# Binding a MORN repeat protein, one side chain at a time

The target was a MORN repeat-containing protein from Paenibacillaceae.

Target sequence: MSMQNGLGTEYYPSGRVRYVGEFKDGIYHGTGKVYWETNGILMYEGELKDGDFNGHGTSYFSDGRLCHKGMFKDGRPSFQ

Starting minibinder sequence: MLSEKEAEKLAKELEEKIKSRGIPIEFKRKKSKSPRENLADLAFDVAIEGYLPEGYEKIAKLIEQ

In silico complex, binder last:
């Protein structure tokens, strides 16, 4: 098996950082940071599962303003 | 307290705005989700891509009330 497990970095085709954080079997998992390709600004930091935002986290618009802070499920905010 | 009827109306208004601005977001409603949940998903999908961020902020506040 040559799948990524543990801490790693994934890049966009442009060479810019896409993700820095934990992987499980080559998929975003645990905790990490996802970045916008266009400007390199943080898009999301928090928990991930099966490659998606999942658990506690914070997402930001492409201009850096806060979008959502709280729970996420299947890549989207979860309201409770 | 956003009603299901109001959520459907807001979703249609948001979809019209997306179309009129040429925003390349395809959204598919899920029958397993309420109108409020579908509205929130649509607003988030558009906002996270950098379009209409004020729309998500407004809708999230309405849902959380």
């Amino acid at each position: 098996m040559s799948m990524q497990n543990g801490l790693g970095t994934e890049y966009y085709p442009s060479g810019r950082v896409r993700y820095v954080g934990e992987f499980k079997d080559g998929i975003y998992h645990g905790t990490g940071k996802v970045y916008w390709e266009t400007n390199g600004i943080l898009m999301y930091e928090g928990e991930l599962k099966d490659g998606d935002f999942n658990g506690h986290g914070t997402s930001y618009f492409s201009d850096g303003r806060l979008c959502h802070k709280g729970m996420f499920k299947d890549g989207r905010p979860s309201f409770q | 307290m956003l009603s299901e009827k109001e959520a459907e109306k807001l979703a249609k208004e948001l979809e019209e705005k997306i179309k009129s601005r040429g925003i390349p977001i395809e959204f598919k409603r899920k029958k397993s989700k309420s109108p409020r949940e579908n509205l929130a998903d649509l607003a988030f999908d558009v906002a996270i891509e950098g379009y209409l961020p004020e729309g998500y902020e407004k809708i999230a506040k309405l849902i959380e009330q």

All structures and outcomes here were computed by prediction, and none was measured in an experiment.

## The binder's helices and loops

Round 1 tried A47->W + E64->W, which seemed to hurt predicted binding. Neither this variant nor the start could be placed reliably on the target, so contacts offered no explanation. The start remained the incumbent, the best design so far.

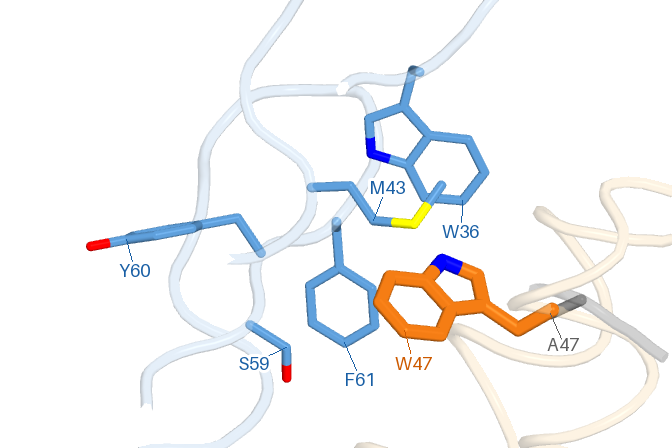
A47->W near target W36, M43 and F61, with the old binder laid onto the new pose, the old side chain gray, the new one orange and target residues blue. These views use one predicted model apiece and draw its polar contacts as dashes; the text counts only contacts that most of the models share.

With G50->T in round 2, the binder appeared to bind less tightly in the prediction. Its placement stayed uncertain, although this loop may need a backbone shape that glycine adopts more easily than a branched residue.

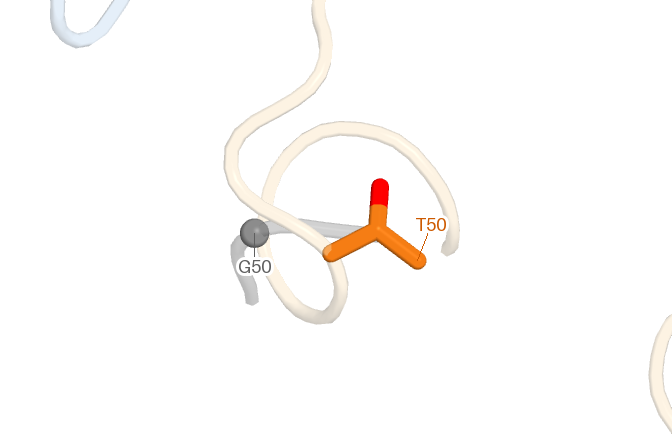
G50->T, with the old binder laid onto the new pose and no target residue close enough to draw.

Following M1->K + G55->E in round 3, the binder was predicted to bind far more tightly and became the incumbent. It now had a credible position on the target, yet neither new residue made a lasting contact. Glutamate may have steadied helix 3, since it favors helices more than glycine does, but the two substitutions were never separated.

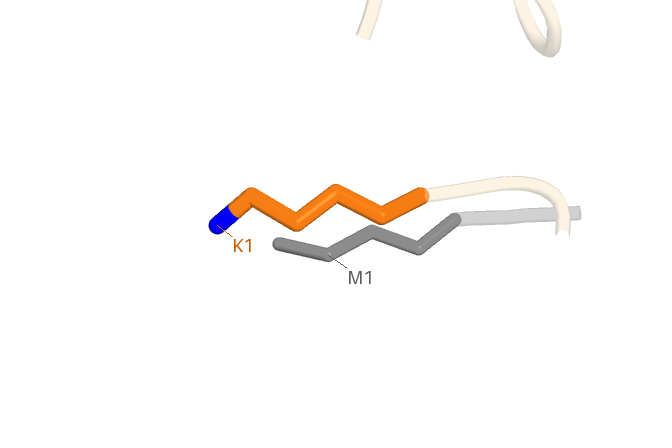
M1->K, with no target residue close enough to draw.

## Around the target's R76 and R65

When round 4 introduced K33->Y, the computed verdict was a large impairment. Binder K33 had sat in a loop near target R76, so removing one of two like charges might have looked helpful. Instead the binder lost its well-defined placement, leaving no dependable contacts to explain why.

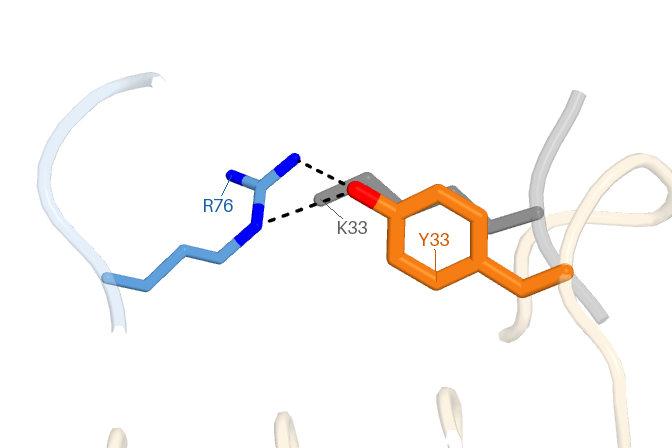
K33->Y beside target R76.

In round 5, E57->L seemed to help predicted binding and was carried forward. On helix 3, binder E57 had rested against target F61 and formed a salt bridge with target R65. Leucine gave up the bridge but kept the ring contact, suggesting that a nonpolar partner for F61 was worth more here than the charge pair.

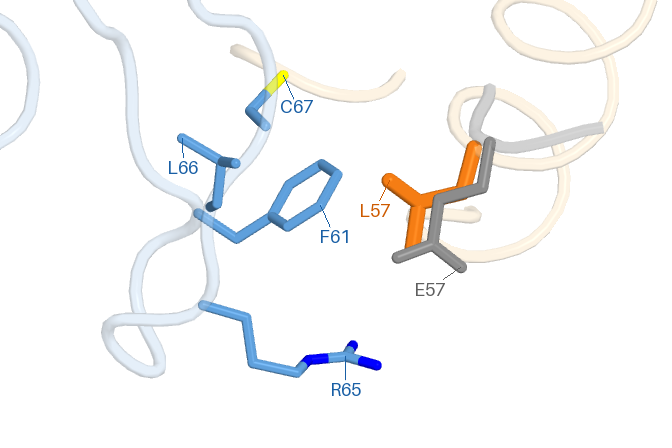
E57->L with target F61, R65, L66 and C67.

With K33->V in round 6, modelled binding appeared weaker than the incumbent's. Valine removed the like charge near target R76 but made no stable contact itself. Binder D41 also lost its salt bridge to R76, and binder F44 lost touch with target F72. Since tyrosine had also fared badly, lysine may have helped to hold this region in shape.

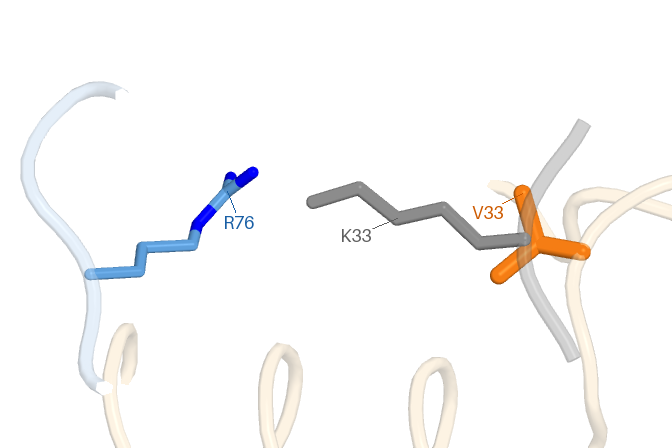
K33->V beside target R76.

## Helices 2 and 3 against the target's aromatic surface

Following F44->I in round 7, the binder was expected to bind far less tightly. From helix 2, the phenylalanine had reached target C67, F72, R76 and P77. Isoleucine kept the last two and met target F79, while binder D41 came away from R76. New contacts from binder Y56 to target F79 and binder L57 to target C67 did not compensate. A broad ring probably filled this site as a shorter, branched chain could not.

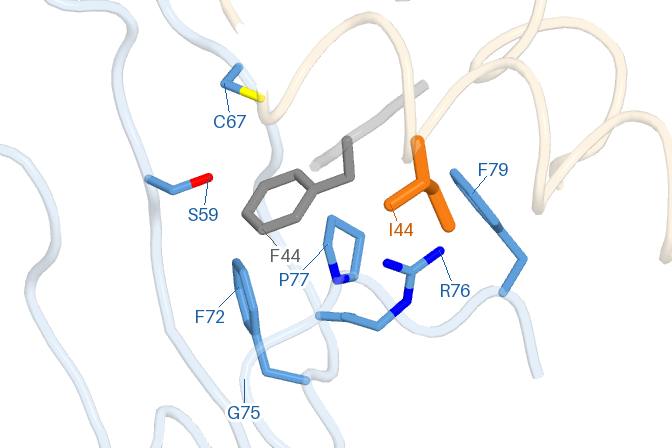
F44->I among target C67, F72, R76, P77 and F79.

For A40->S in round 8, the predicted verdict was essentially no change, and the incumbent stayed. Both small side chains lay against target F79 from helix 2. The contacts of binder F44, I48 and Y56 with target F72, M43 and F61, respectively, disappeared, a reminder that lost contacts need not bring a visible penalty.

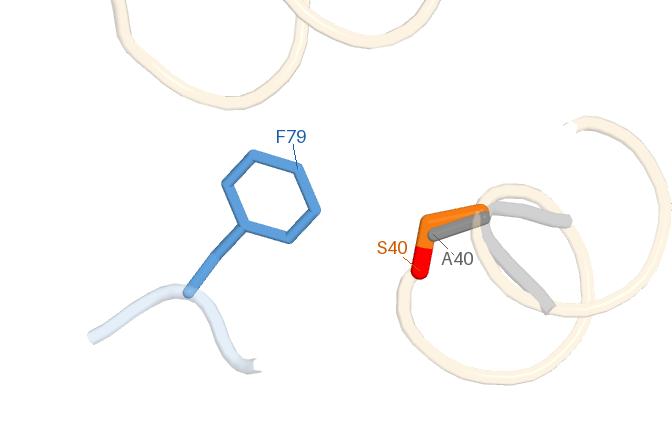
A40->S beside target F79.

Round 9 made the substitution D45->E, which seemed to weaken computed binding. Either acid on helix 2 formed a salt bridge with target R76, so the contacts alone did not explain the result. The longer, more flexible glutamate may have paid a higher price to hold the same pairing.

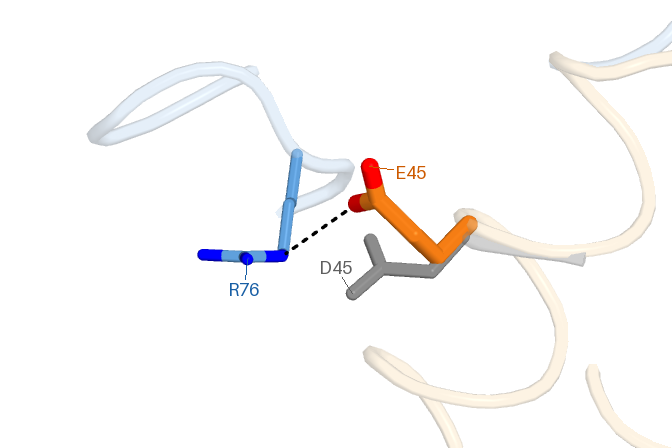
D45->E beside target R76.

With Y56->H in round 10, predicted binding appeared much weaker. The tyrosine on helix 3 had lain against target F61, C67 and H68 and formed a hydrogen bond to H68. Histidine still touched F61 and C67, but left H68 and bonded to the backbone of C67 instead. The smaller ring apparently could not span the whole patch.

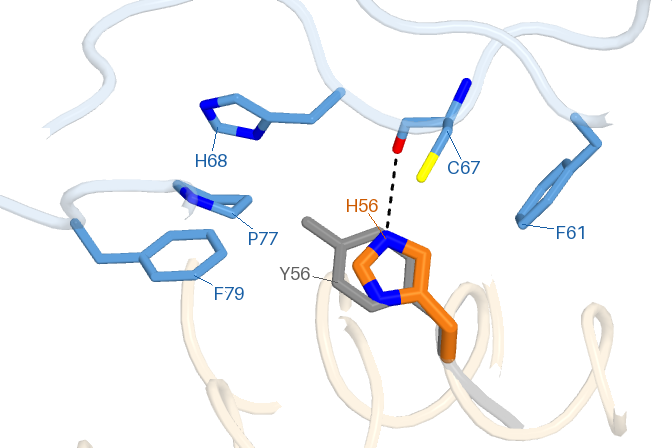
Y56->H with target F61, C67 and H68.

Following D41->W + A47->M in round 11, the binder was predicted to hold the target far less tightly. On helix 2, D41 had leaned on target R76 and formed a salt bridge with it, while A47 had touched target F61. The variant had no trustworthy placement. The lost charge, the added bulk or both could have been responsible.

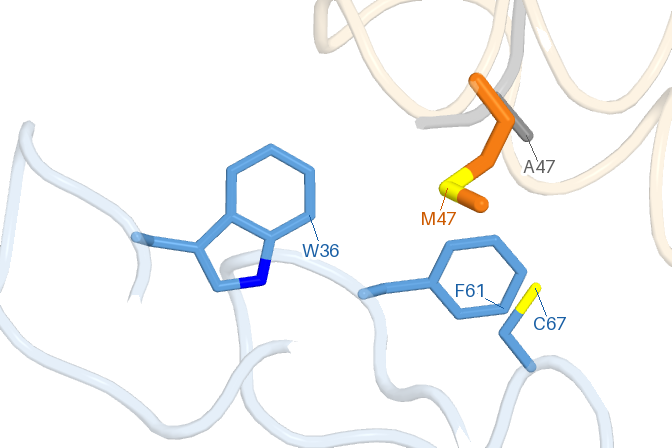
A47->M with target W36, F61 and C67.

## Around the target's W36, F61 and H68

When I48->M was introduced in round 12, the computed verdict was improvement, and this design became the incumbent. Isoleucine on helix 2 had contacted target W36 and M43. Methionine kept both and also reached target C67, while binder F44 gained a contact with target S59. A longer, unbranched chain probably followed this nonpolar surface more closely.

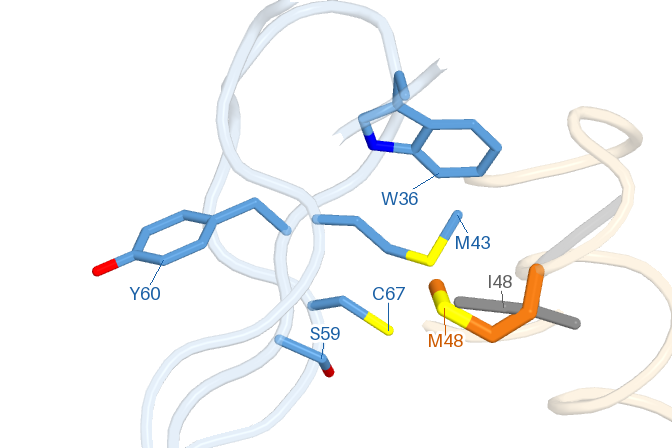
I48->M with target W36, M43, S59 and C67.

In round 13, G50->I seemed to hurt predicted binding badly. The loop glycine had only grazed target W36, and with isoleucine the binder's position became uncertain. As with threonine earlier, a side chain branching next to the backbone may have strained the turn after helix 2 or crowded the target.

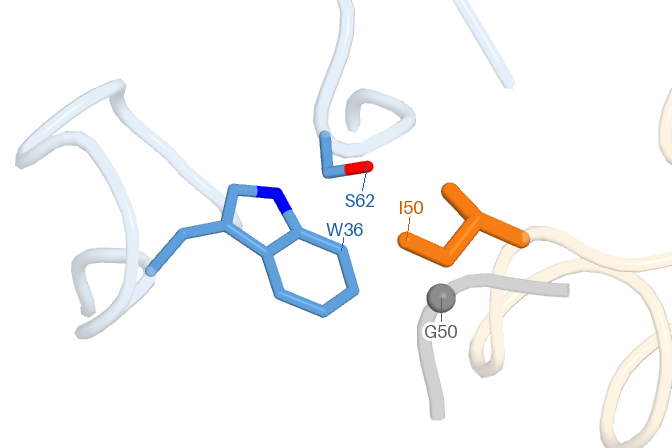
G50->I near target W36 and S62.

With V46->A + E64->R in round 14, the modelled binder appeared to bind about as tightly as the incumbent, and the pair was not kept. Position 46 on helix 2 made no persistent target contact with either residue. On helix 3, arginine preserved the glutamate's contact with target F79 and added a hydrogen bond to target H68, while binder Y56 reached target P77. These additions brought no net benefit, though the substitutions could have offset each other.

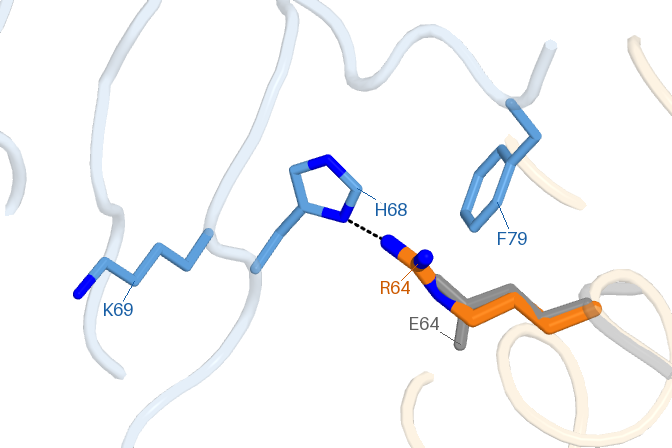
E64->R with target H68, K69 and F79.

Following G50->I + L57->Q in round 15, much weaker binding was predicted. Binder G50 had brushed target W36 and binder L57 had rested on target F61, but the variant could not be positioned with confidence. G50->I had done similar damage alone, so the round said little about glutamine at position 57.

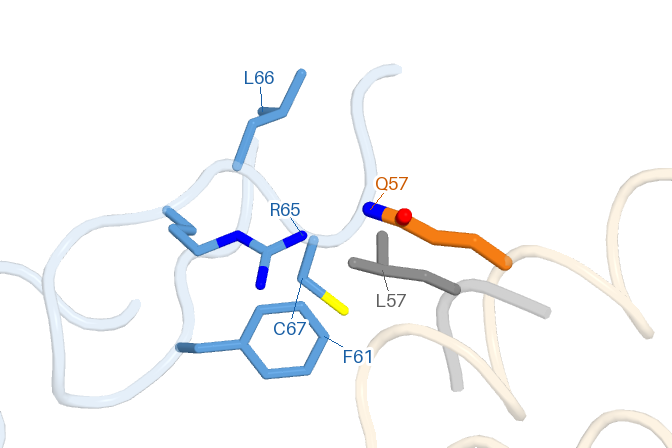
L57->Q with target F61, R65, L66 and C67.

For A47->I in round 16, the verdict on predicted binding was severe impairment. Isoleucine kept the alanine's contact with target F61 and added target C67. However, binder M48 lost C67, and binder Y56 lost both its packing and its hydrogen bond with target H68. The larger side chain probably took up room that its neighbors needed.

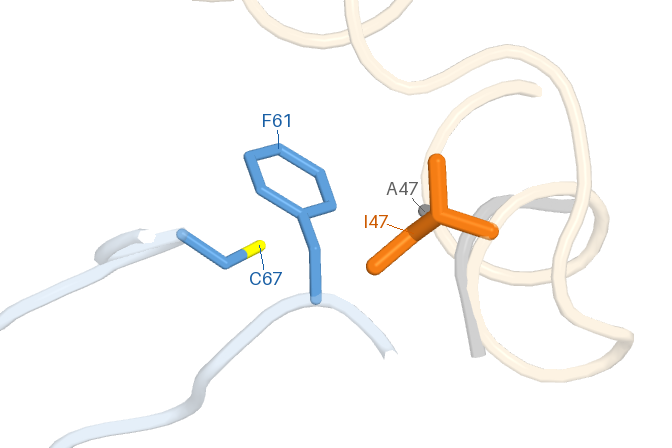
A47->I beside target F61 and C67.

## Helix 1 and the patch around the target's P77 and F79

In round 17, E8->K seemed not to matter for computed binding and was not retained. Neither residue on helix 1 engaged the target consistently, which plausibly explained why the charge could be reversed. Binder Y56 again picked up target P77 without evident benefit.

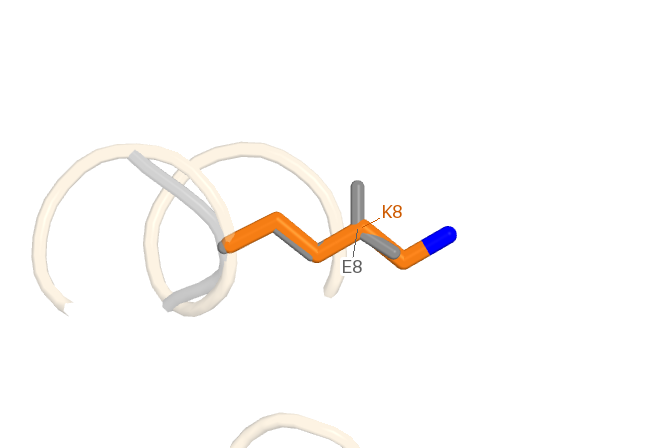
E8->K, with no target residue near enough to show.

With A40->F in round 18, the binder appeared to bind far less tightly in the prediction. Alanine had touched target F79, and phenylalanine reached target P77 as well. Meanwhile binder M48 parted from target M43, and binder Y56 lost its packing and hydrogen bond with target H68. Since serine had been tolerated, size was the likely problem, with the ring perhaps levering the binder out of position.

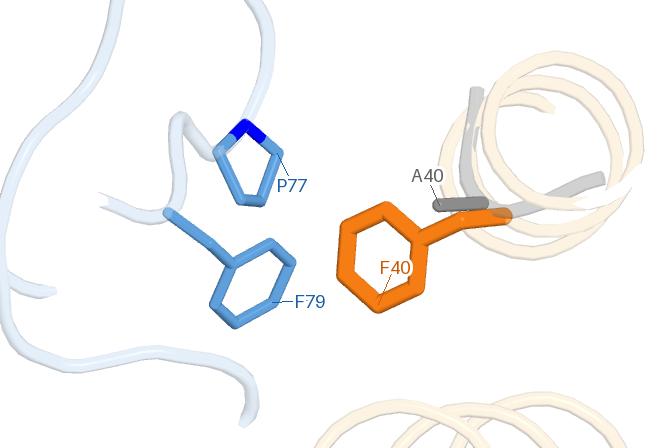
A40->F beside target P77 and F79.

## The interface as a whole

The best design overall was the incumbent from round 12, carrying M1->K + I48->M + G55->E + E57->L. It ranked far above the start in predicted binding, and its interface was modelled with confidence.

Final sequence: KLSEKEAEKLAKELEEKIKSRGIPIEFKRKKSKSPRENLADLAFDVAMEGYLPEEYLKIAKLIEQ

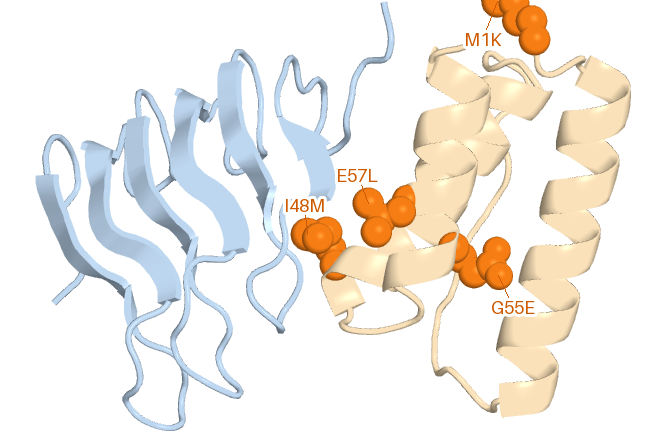
The whole final complex, with the target pale blue, the binder pale orange and the side chains that differ from the start as orange spheres.

The predictions favored a binder that laid helices 2 and 3 across the target's aromatic surface. At the center they preferred two large rings: binder F44 against target F53, S59, C67, F72, R76 and P77, and binder Y56 across target F61, C67 and H68, with a hydrogen bond to H68. Beside these they favored methionine at binder position 48, reaching target W36, M43 and C67, and leucine at 57 against target F61.

Binder D41 and D45 paired with target R76, and the shorter acid was preferred at 45. Binder P53 touched target F61, binder E54 paired with target R65, and binder A60, I63 and E64 met target F79, although none of these five was tested alone.

The predictions also favored keeping binder positions 40 and 47 small, with glycine at 50, lysine at 33 and the K1 and E55 pair in place. They disfavored shrinking the two central rings or adding bulk at the small positions, where a new local contact could come at the expense of the hold that binder Y56 had on target H68.